The target was acylphosphatase.

Target sequence: MSEQTEDRRRAHVFVTGRVQGVFFRATTRDRAEAVGVDGWVRNLEDGRVEAVFEGTDEQVTEMVEFCHEGSPAASVEAVEVEREPPEGLSGFDVRR

Starting nanobody binder, numbered sequentially along the chain: EVQLVESGGGLVQAGGSLRLSCVASGITLSTKYTAWYRQPPGNERDWVATIIDDWTLYADSVKGRFTVSRDNAKNTLYLQMNSLEPEDTATYYCWDFKNKIWGQGTLVTVSS

Backbone model:
């Protein structure tokens, strides 16, 4: 394993809007796999979507940009982002 | 009595620069998350840039041309826009995470 990528970032994201029941989580996973970012996504009981993205600055930024767009049927009002220390996640999961 | 007020928009030729300001009143701007969005005519609102403490994030379409910054003493968020293109034409809004409020917007028109 190469140790050359020391710029690993972790963004903890909350998405507000009409974002549940519109394939948001599945679309997020598909995009995360294409970008190569690790993390997870889930629906919150209050109607928001919560996600974590871990990867390079570029990978995380691309996923944050995706969250503002969302799935085709979604209507995103806002994306809240918090910075966290990386945990070393591997793969991208859809959680409940 | 919480408000965000954007200013600094206007008409500018392609290749030009503008600096937008977002001044908060009735609150202190969040140091955790504040952001700029834009709404092109006839389109939905797009994310432009976010600042979280010292971490800045940019949409690919503006990366390298726009710079977001914050002046805590003036309770003001800034967006420095350089090398403007006609595609940057939009109403620009600021967003405050803590209070979950939008500003009223400032129009930027970039002519060729």
């Amino acid at each position: 394993m190469s140790e050359q990528t020391e710029d690993r970032r972790r963004a903890h994201v909350f998405v507000t809007g009409r974002v549940q029941g519109v394939f948001f989580r599945a679309t997020t996973r598909d995009r995360a796999e294409a970008v190569g970012v690790d993390g997870w996504v889930r629906n919150l009981e209050d109607g928001r979507v919560e996600a974590v993205f871990e990867g390079t600055d570029e990978q995380v930024t691309e996923m944050v940009e995706f969250c503002h767009e969302g799935s085709p049927a979604a209507s995103v009002e806002a994306v809240e982002v918090e910075r966290e220390p990386p945990e070393g996640l591997s793969g991208f999961d859809v959680r409940r | 009595e919480v408000q965000l007020v954007e200013s600094g928009g206007g008409l500018v030729q392609a290749g030009g620069s503008l600096r937008l300001s977002c001044v908060a009143s009735g609150i202190t701007l969040s140091t955790k998350y504040t952001a700029w969005y834009r709404q092109p005519p006839g389109n939905e609102r797009d994310w432009v840039a976010t600042i979280i403490d010292d971490w800045t994030l940019y949409a690919d379409s503006v990366k390298g041309r726009f710079t977001v910054s914050r002046d805590n003493a003036k309770n003001t968020l800034y967006l420095q826009m350089n090398s403007l293109e006609p595609e940057d034409t939009a109403t620009y809004y600021c967003w405050d995470f803590k209070n979950k409020i939008w500003g009223q917007g400032t129009l930027v028109t970039v002519s060729s």

All structures and binding effects described here were predicted by computation, and none was measured.

Thr50Ser probably left the binder holding the target more tightly. In the binder's CDR2 loop, Thr50 had made no lasting contact, and the smaller serine only grazed target His68. Nearby, binder Tyr33 gained a hydrogen bond to His68, and binder Trp55 gained one to target Thr61 while settling against Val81. Binder Ile52 lost its packing on Val81, and binder Asp60 its backbone hydrogen bond to target Glu65. Removing a methyl group may have let the neighbors seat better. This mutant became the working design.

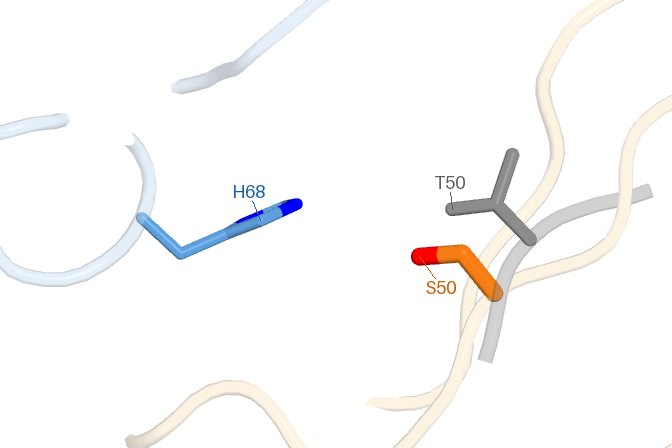
Thr50Ser near target His68, with the old side chain in gray, the new one in orange and target residues in blue. Each close-up shows one of several predicted models, with close polar atoms joined by dashes; the description keeps to bonds found in a majority of the models.

Within the binder, Lys32Asp/Tyr33Met made little difference to predicted affinity. Position 32 in CDR1 had no stable contact with either charge. Met33 kept the tyrosine's packing on target Glu80 and Val81 but lost both packing and hydrogen bonding with His68. Binder Ile52 returned to Val81, while binder Leu57 left target Val64. A flexible nonpolar chain seemed an adequate substitute for the ring in this pairing, but the mutations were not kept.

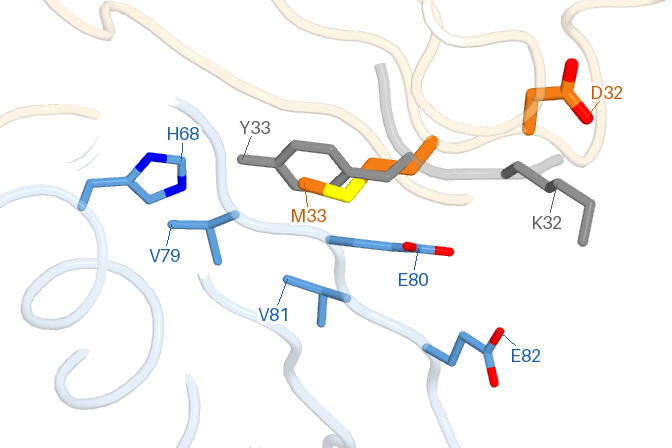
Lys32Asp/Tyr33Met with target His68, Glu80 and Val81.

For Trp55Arg, the computed consequence was much worse binding. The CDR2 tryptophan had lain against target Ala11, Val60, Val64, Val81 and Arg83 and hydrogen-bonded to Thr61. With arginine, the binder could not be placed reliably on the target. The likely cost was the loss of a broad ring covering a largely nonpolar patch, perhaps compounded by positive charge near Arg83. Trp55 stayed.

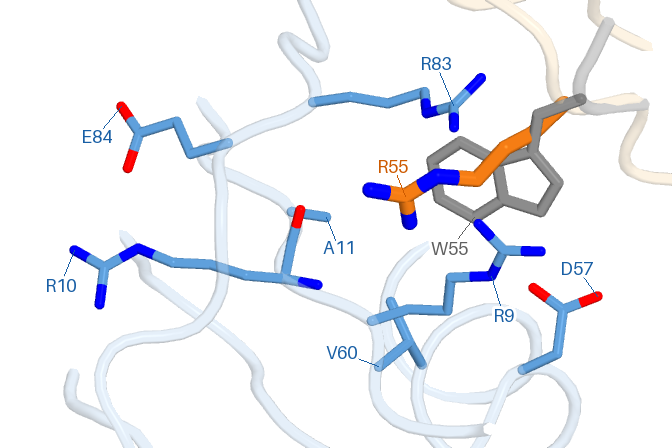
Trp55Arg laid onto the earlier design's pose, near target Arg9, Ala11, Val60 and Arg83.

Per the model, Ser50Pro severely impaired recognition of the target. Ser50 had only brushed target His68, yet the proline mutant had no dependable binding pose, so lost direct contact hardly explained the result. Proline restricts the backbone and lacks an amide hydrogen, and it may have distorted the base of CDR2. The mutation was dropped.

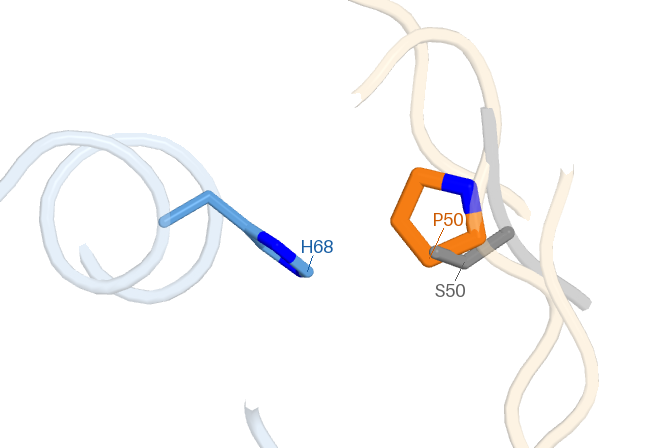
Ser50Pro laid onto the earlier design's pose, beside target His68.

In terms of predicted binding, Tyr58Phe/Phe97Gln was an improvement over the working design. Position 58 in CDR2 hydrogen-bonded to target Glu65 through its backbone with either ring. In CDR3, Phe97 had rested on target Ala78 and Glu80. Gln97 still lay against Glu80 and added hydrogen bonds to the Val81 backbone and to Glu82. Binder Glu44 also gained a hydrogen bond to target Ser75. An amide plausibly suited the polar groups of this target strand, although the two mutations were not tested separately. Both entered the working design.

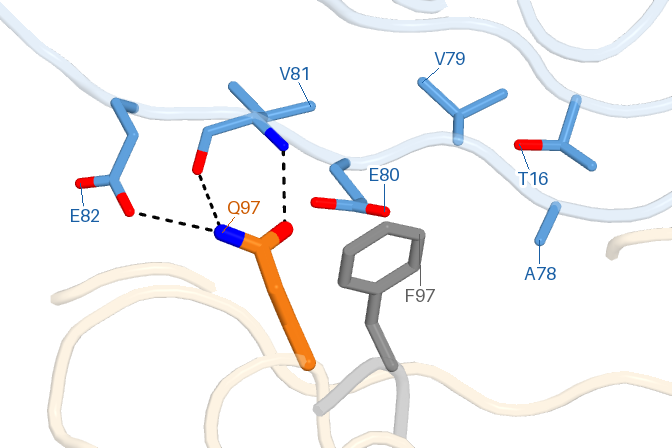
Phe97Gln beside target Ala78, Glu80, Val81 and Glu82.

Ser50Thr/Gln97Phe probably left the binder attached far less tightly. Thr50 lost the serine's faint contact with target His68, and Phe97 lay against target Val79 and Glu80 without the glutamine's hydrogen bonds. The hydrogen bonds from binder Tyr33, Glu44 and Trp55 to target His68, Ser75 and Thr61, respectively, also disappeared. Binder Tyr37 engaged His68 and binder Trp47 met target Val64, evidently without compensating. Since this mutant differed from the start only by Phe58, that residue seemed insufficient to sustain the earlier gains. Ser50 and Gln97 were retained.

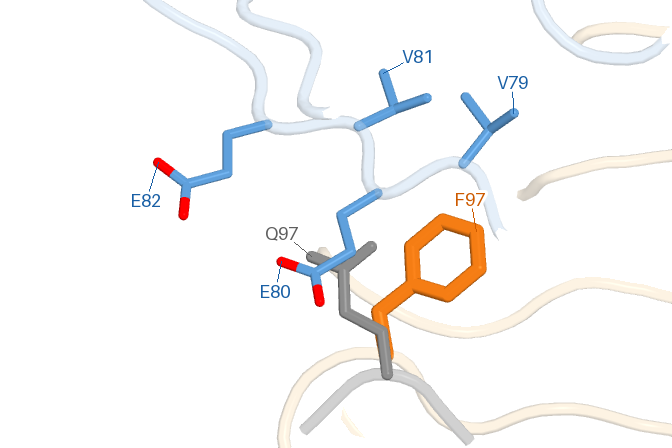
Gln97Phe with target Val79, Glu80, Val81 and Glu82.

Within the binder, Ser50Tyr/Trp55Thr sharply decreased the expected affinity. Ser50 had skimmed target His68, while Trp55 had covered target Val60, Thr61, Val64 and Arg83 and hydrogen-bonded to Thr61. No trustworthy pose emerged for the mutant. Tyrosine may have crowded a position suited to a small residue, and threonine was probably too short to replace the indole ring. Either could have been responsible, and neither was kept.

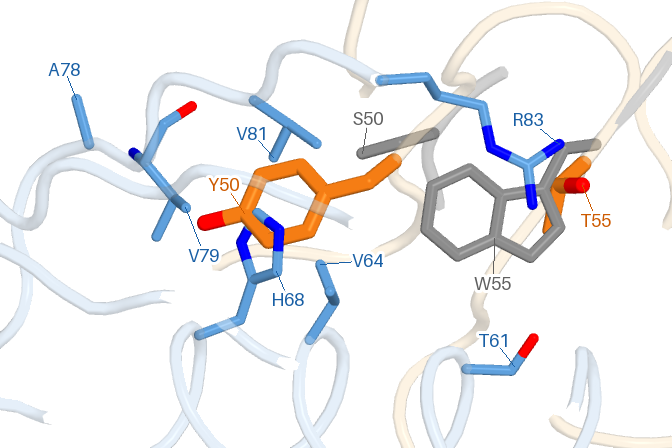
Ser50Tyr/Trp55Thr laid onto the earlier design's pose, near target Thr61, Val64, His68 and Arg83.

With Tyr33Phe/Leu57Trp, modelled binding worsened greatly. Phe33 stayed on target Val81 but lost the tyrosine's packing and hydrogen bond with His68. In CDR2, Leu57 had rested on target Val64 and Glu65, whereas Trp57 reached Thr61, Val64 and Val81. Binder Trp55 lost its packing on Thr61 and Val64 and turned toward target Arg9 and Asp57, and binder Asp53 formed a salt bridge with target Arg83. The new ring may have competed with Trp55 for the same surface, though the effect of Phe33 could not be separated. The working design was unchanged.

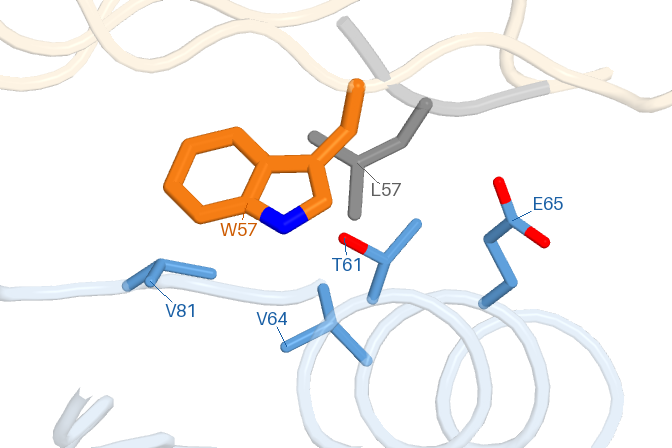
Leu57Trp with target Thr61, Val64, Glu65 and Val81.

Per the model, Trp55Tyr/Thr56Ile badly impaired recognition of the target. Binder Thr56 had made only glancing contact with target Thr61, next to the broad footprint of Trp55, and the mutant could not be positioned with confidence. Tyrosine's smaller ring may have covered the patch around target Val60 too poorly, but the isoleucine could also have disturbed the loop. Both were discarded.

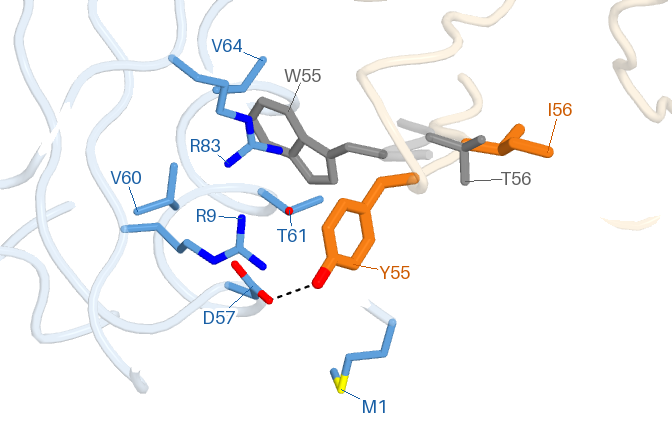
Trp55Tyr/Thr56Ile near target Val60, Thr61, Val64 and Arg83.

In terms of computed binding, Leu57Asn was a step backward from the working design. Asparagine remained against target Glu65 but lost the leucine's contact with Val64. Binder Ile52 gained packing on target Val81 and binder Asp53 a salt bridge to Arg83, which did not make up the difference. A polar amide was presumably a poor cover for the nonpolar valine, and Leu57 stayed.

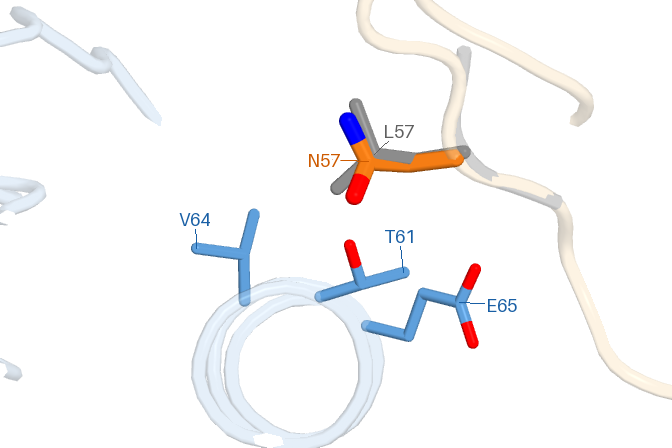
Leu57Asn facing target Thr61, Val64 and Glu65.

Trp95Phe/Gln97Phe probably weakened the binder's hold on the target considerably. In CDR3, Trp95 had leaned on target Glu80, while the smaller Phe95 found no lasting contact. Phe97 again lay on target Val79 and Glu80 without hydrogen bonds to Val81 or Glu82. Binder Tyr33 gained packing on Glu80 and a hydrogen bond to the Val79 backbone, and binder Ile52 met Val81, but binder Glu44 lost target Ser75. The result fitted a preference for glutamine at 97, although shrinking residue 95 may have contributed. Neither mutation was adopted.

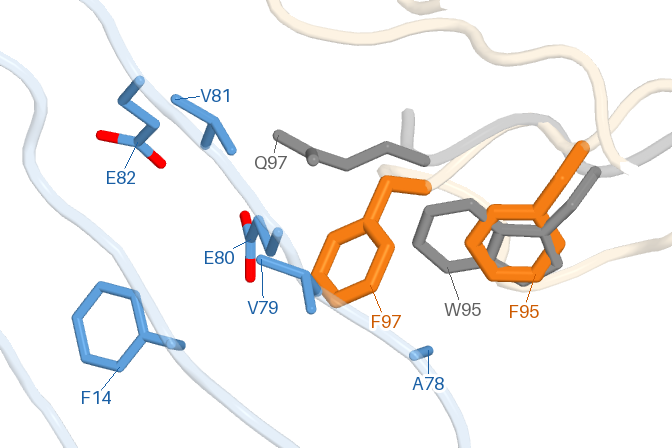
Trp95Phe/Gln97Phe along target Val79, Glu80, Val81 and Glu82.

Within the binder, Leu57Ile/Phe58Tyr greatly decreased predicted affinity. Ile57 touched target Thr61 in place of Val64 and Glu65, and Tyr58 only brushed Thr61, losing the backbone hydrogen bond to Glu65. Binder Asp60 gained such a bond to Glu65, and binder Asp54 paired with target Arg83. Isoleucine branches closer to the backbone than leucine, which may have kept it from Val64, but the restored hydroxyl at 58 could also have mattered. The pair was set aside.

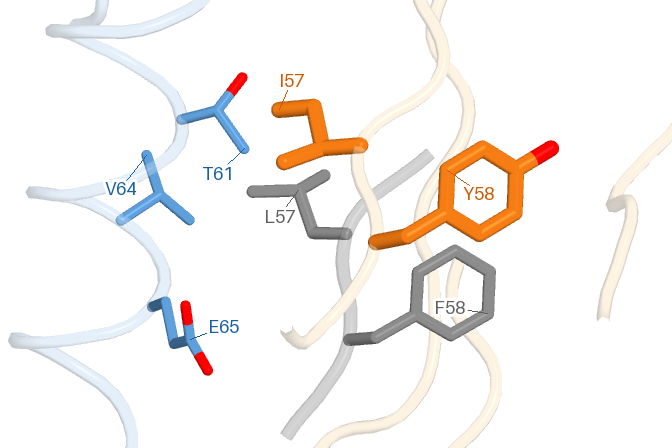
Leu57Ile/Phe58Tyr beside target Thr61, Val64 and Glu65.

For Trp55Phe/Gln97Val, the prediction was much poorer binding. No reliable pose was found. Phenylalanine offered less surface than tryptophan and no ring nitrogen to bond with target Thr61, while valine lacked the amide that had reached target Val81 and Glu82. Two likely anchors had been altered together, so their shares of the loss were unknown. Both mutations were dropped.

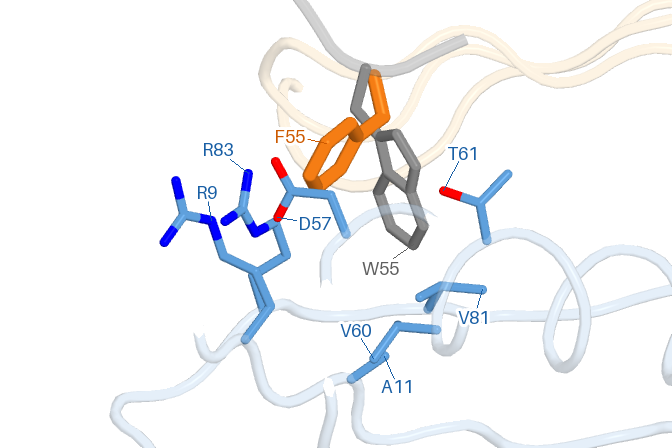
Trp55Phe near target Ala11, Val60, Thr61 and Arg83.

Per the model, Trp55Glu strongly impaired recognition of the target. Glutamate formed a salt bridge with target Arg83 but sat near the like charge of target Asp57, and it gave up the tryptophan's packing on Val60, Thr61 and Val64 and its hydrogen bond to Thr61. Binder Ile52 gained contact with target Val81, and binder Asp60 was no longer close to the like-charged target Glu65. With both charges having fared badly at 55, broad ring packing appeared to matter more than charge pairing. Trp55 was kept.

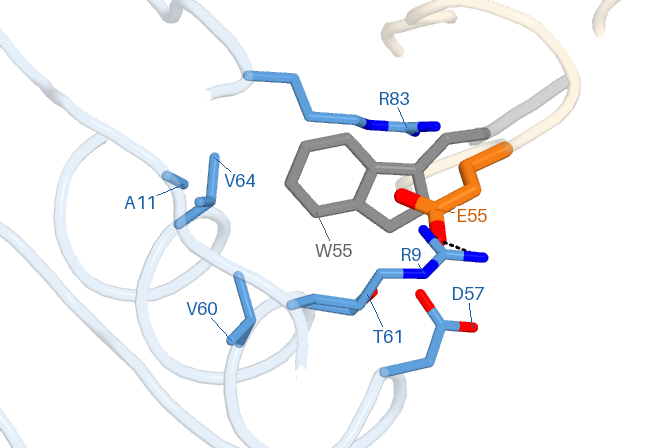
Trp55Glu with target Asp57, Val60, Thr61 and Arg83.

In terms of predicted binding, Ile52Thr was neither a clear gain nor a clear loss. The CDR2 isoleucine had only grazed target Val81 and Arg83, and threonine made no persistent contact. Such a marginal side chain apparently had little to lose by becoming smaller and more polar. The working design retained Ile52.

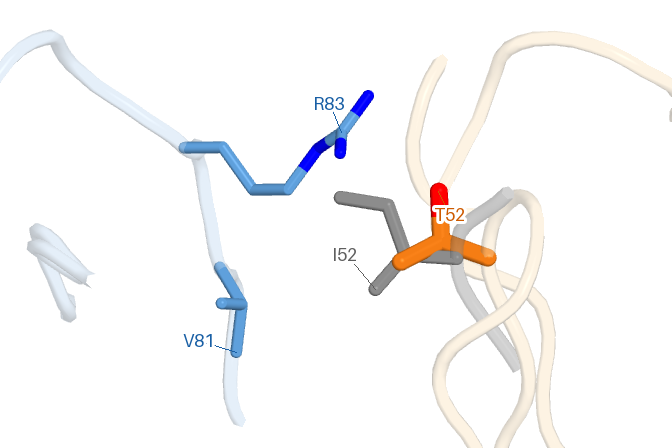
Ile52Thr near target Val81 and Arg83.

Leu57Met probably left the binder gripping the target more tightly. Methionine kept the contact with target Val64 and traded Glu65 for Thr61. Its unbranched, flexible chain may have followed the helix surface better than the other residues tried there. Binder Tyr37 packed against and hydrogen-bonded to target His68, and binder Trp47 met Val64, while the hydrogen bonds from binder Tyr33, Glu44 and Trp55 to His68, Ser75 and Thr61 were lost. Those same shifts had accompanied Ser50Thr/Gln97Phe, so they could not by themselves explain the gain. Met57 was carried forward.

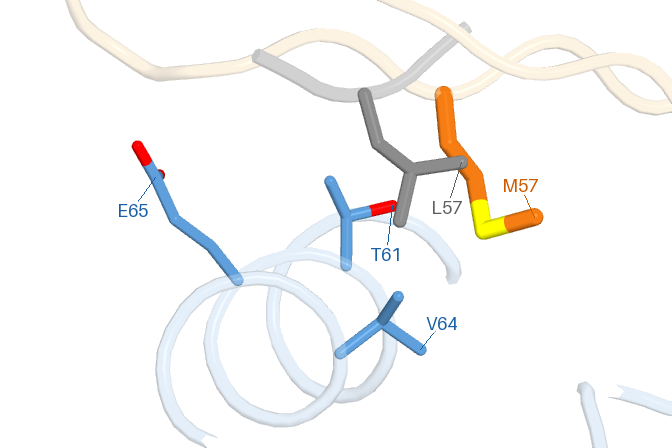
Leu57Met with target Thr61, Val64 and Glu65.

The best design overall carried Thr50Ser/Leu57Met/Tyr58Phe/Phe97Gln. It was predicted to bind far better than the starting nanobody, and its interface was modelled with confidence.

Final sequence: EVQLVESGGGLVQAGGSLRLSCVASGITLSTKYTAWYRQPPGNERDWVASIIDDWTMFADSVKGRFTVSRDNAKNTLYLQMNSLEPEDTATYYCWDQKNKIWGQGTLVTVSS

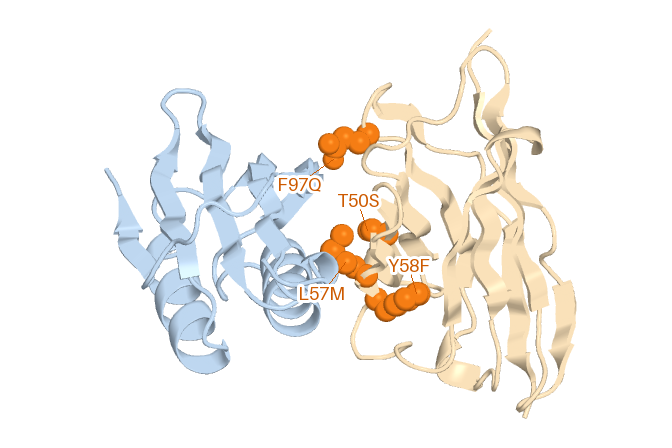
The whole final complex, with the target in pale blue, the binder in pale orange and side chains that differ from the start as orange spheres.

The predictions favored a binder that covered the target's helix from Asp57 to His68 and the neighboring strands. The clearest preference was for tryptophan at binder position 55, which ended up against target Arg9, Ala11, Val60 and Arg83 and hydrogen-bonded to Asp57. Position 57 did best with a flexible nonpolar chain reaching target Val64, and position 50 with a small serine. Glutamine at 97 suited the target strand, lying on Glu80 and bonding to the Val81 backbone, though its benefit was never isolated.

Around these positions, binder framework residues Tyr37 and Trp47 supplied aromatic packing on the helix, and the backbone of binder Asp60 bonded to target Glu65. Binder Tyr33 and Ile52 covered target Val81, with some apparent tolerance for substitution. Binder Asp53 and Asp54 paired with target Arg83, and binder Lys100 with target Glu80.

The predictions argued against charge at binder position 55, proline at 50 and asparagine at 57. On the weaker evidence of paired mutations, they also disfavored smaller residues at 55 or 95, tyrosine at 50, tryptophan or isoleucine at 57, and nonpolar residues at 97. New salt bridges to target Arg83 did not rescue the predicted binding of mutants that had given up packing on Val64.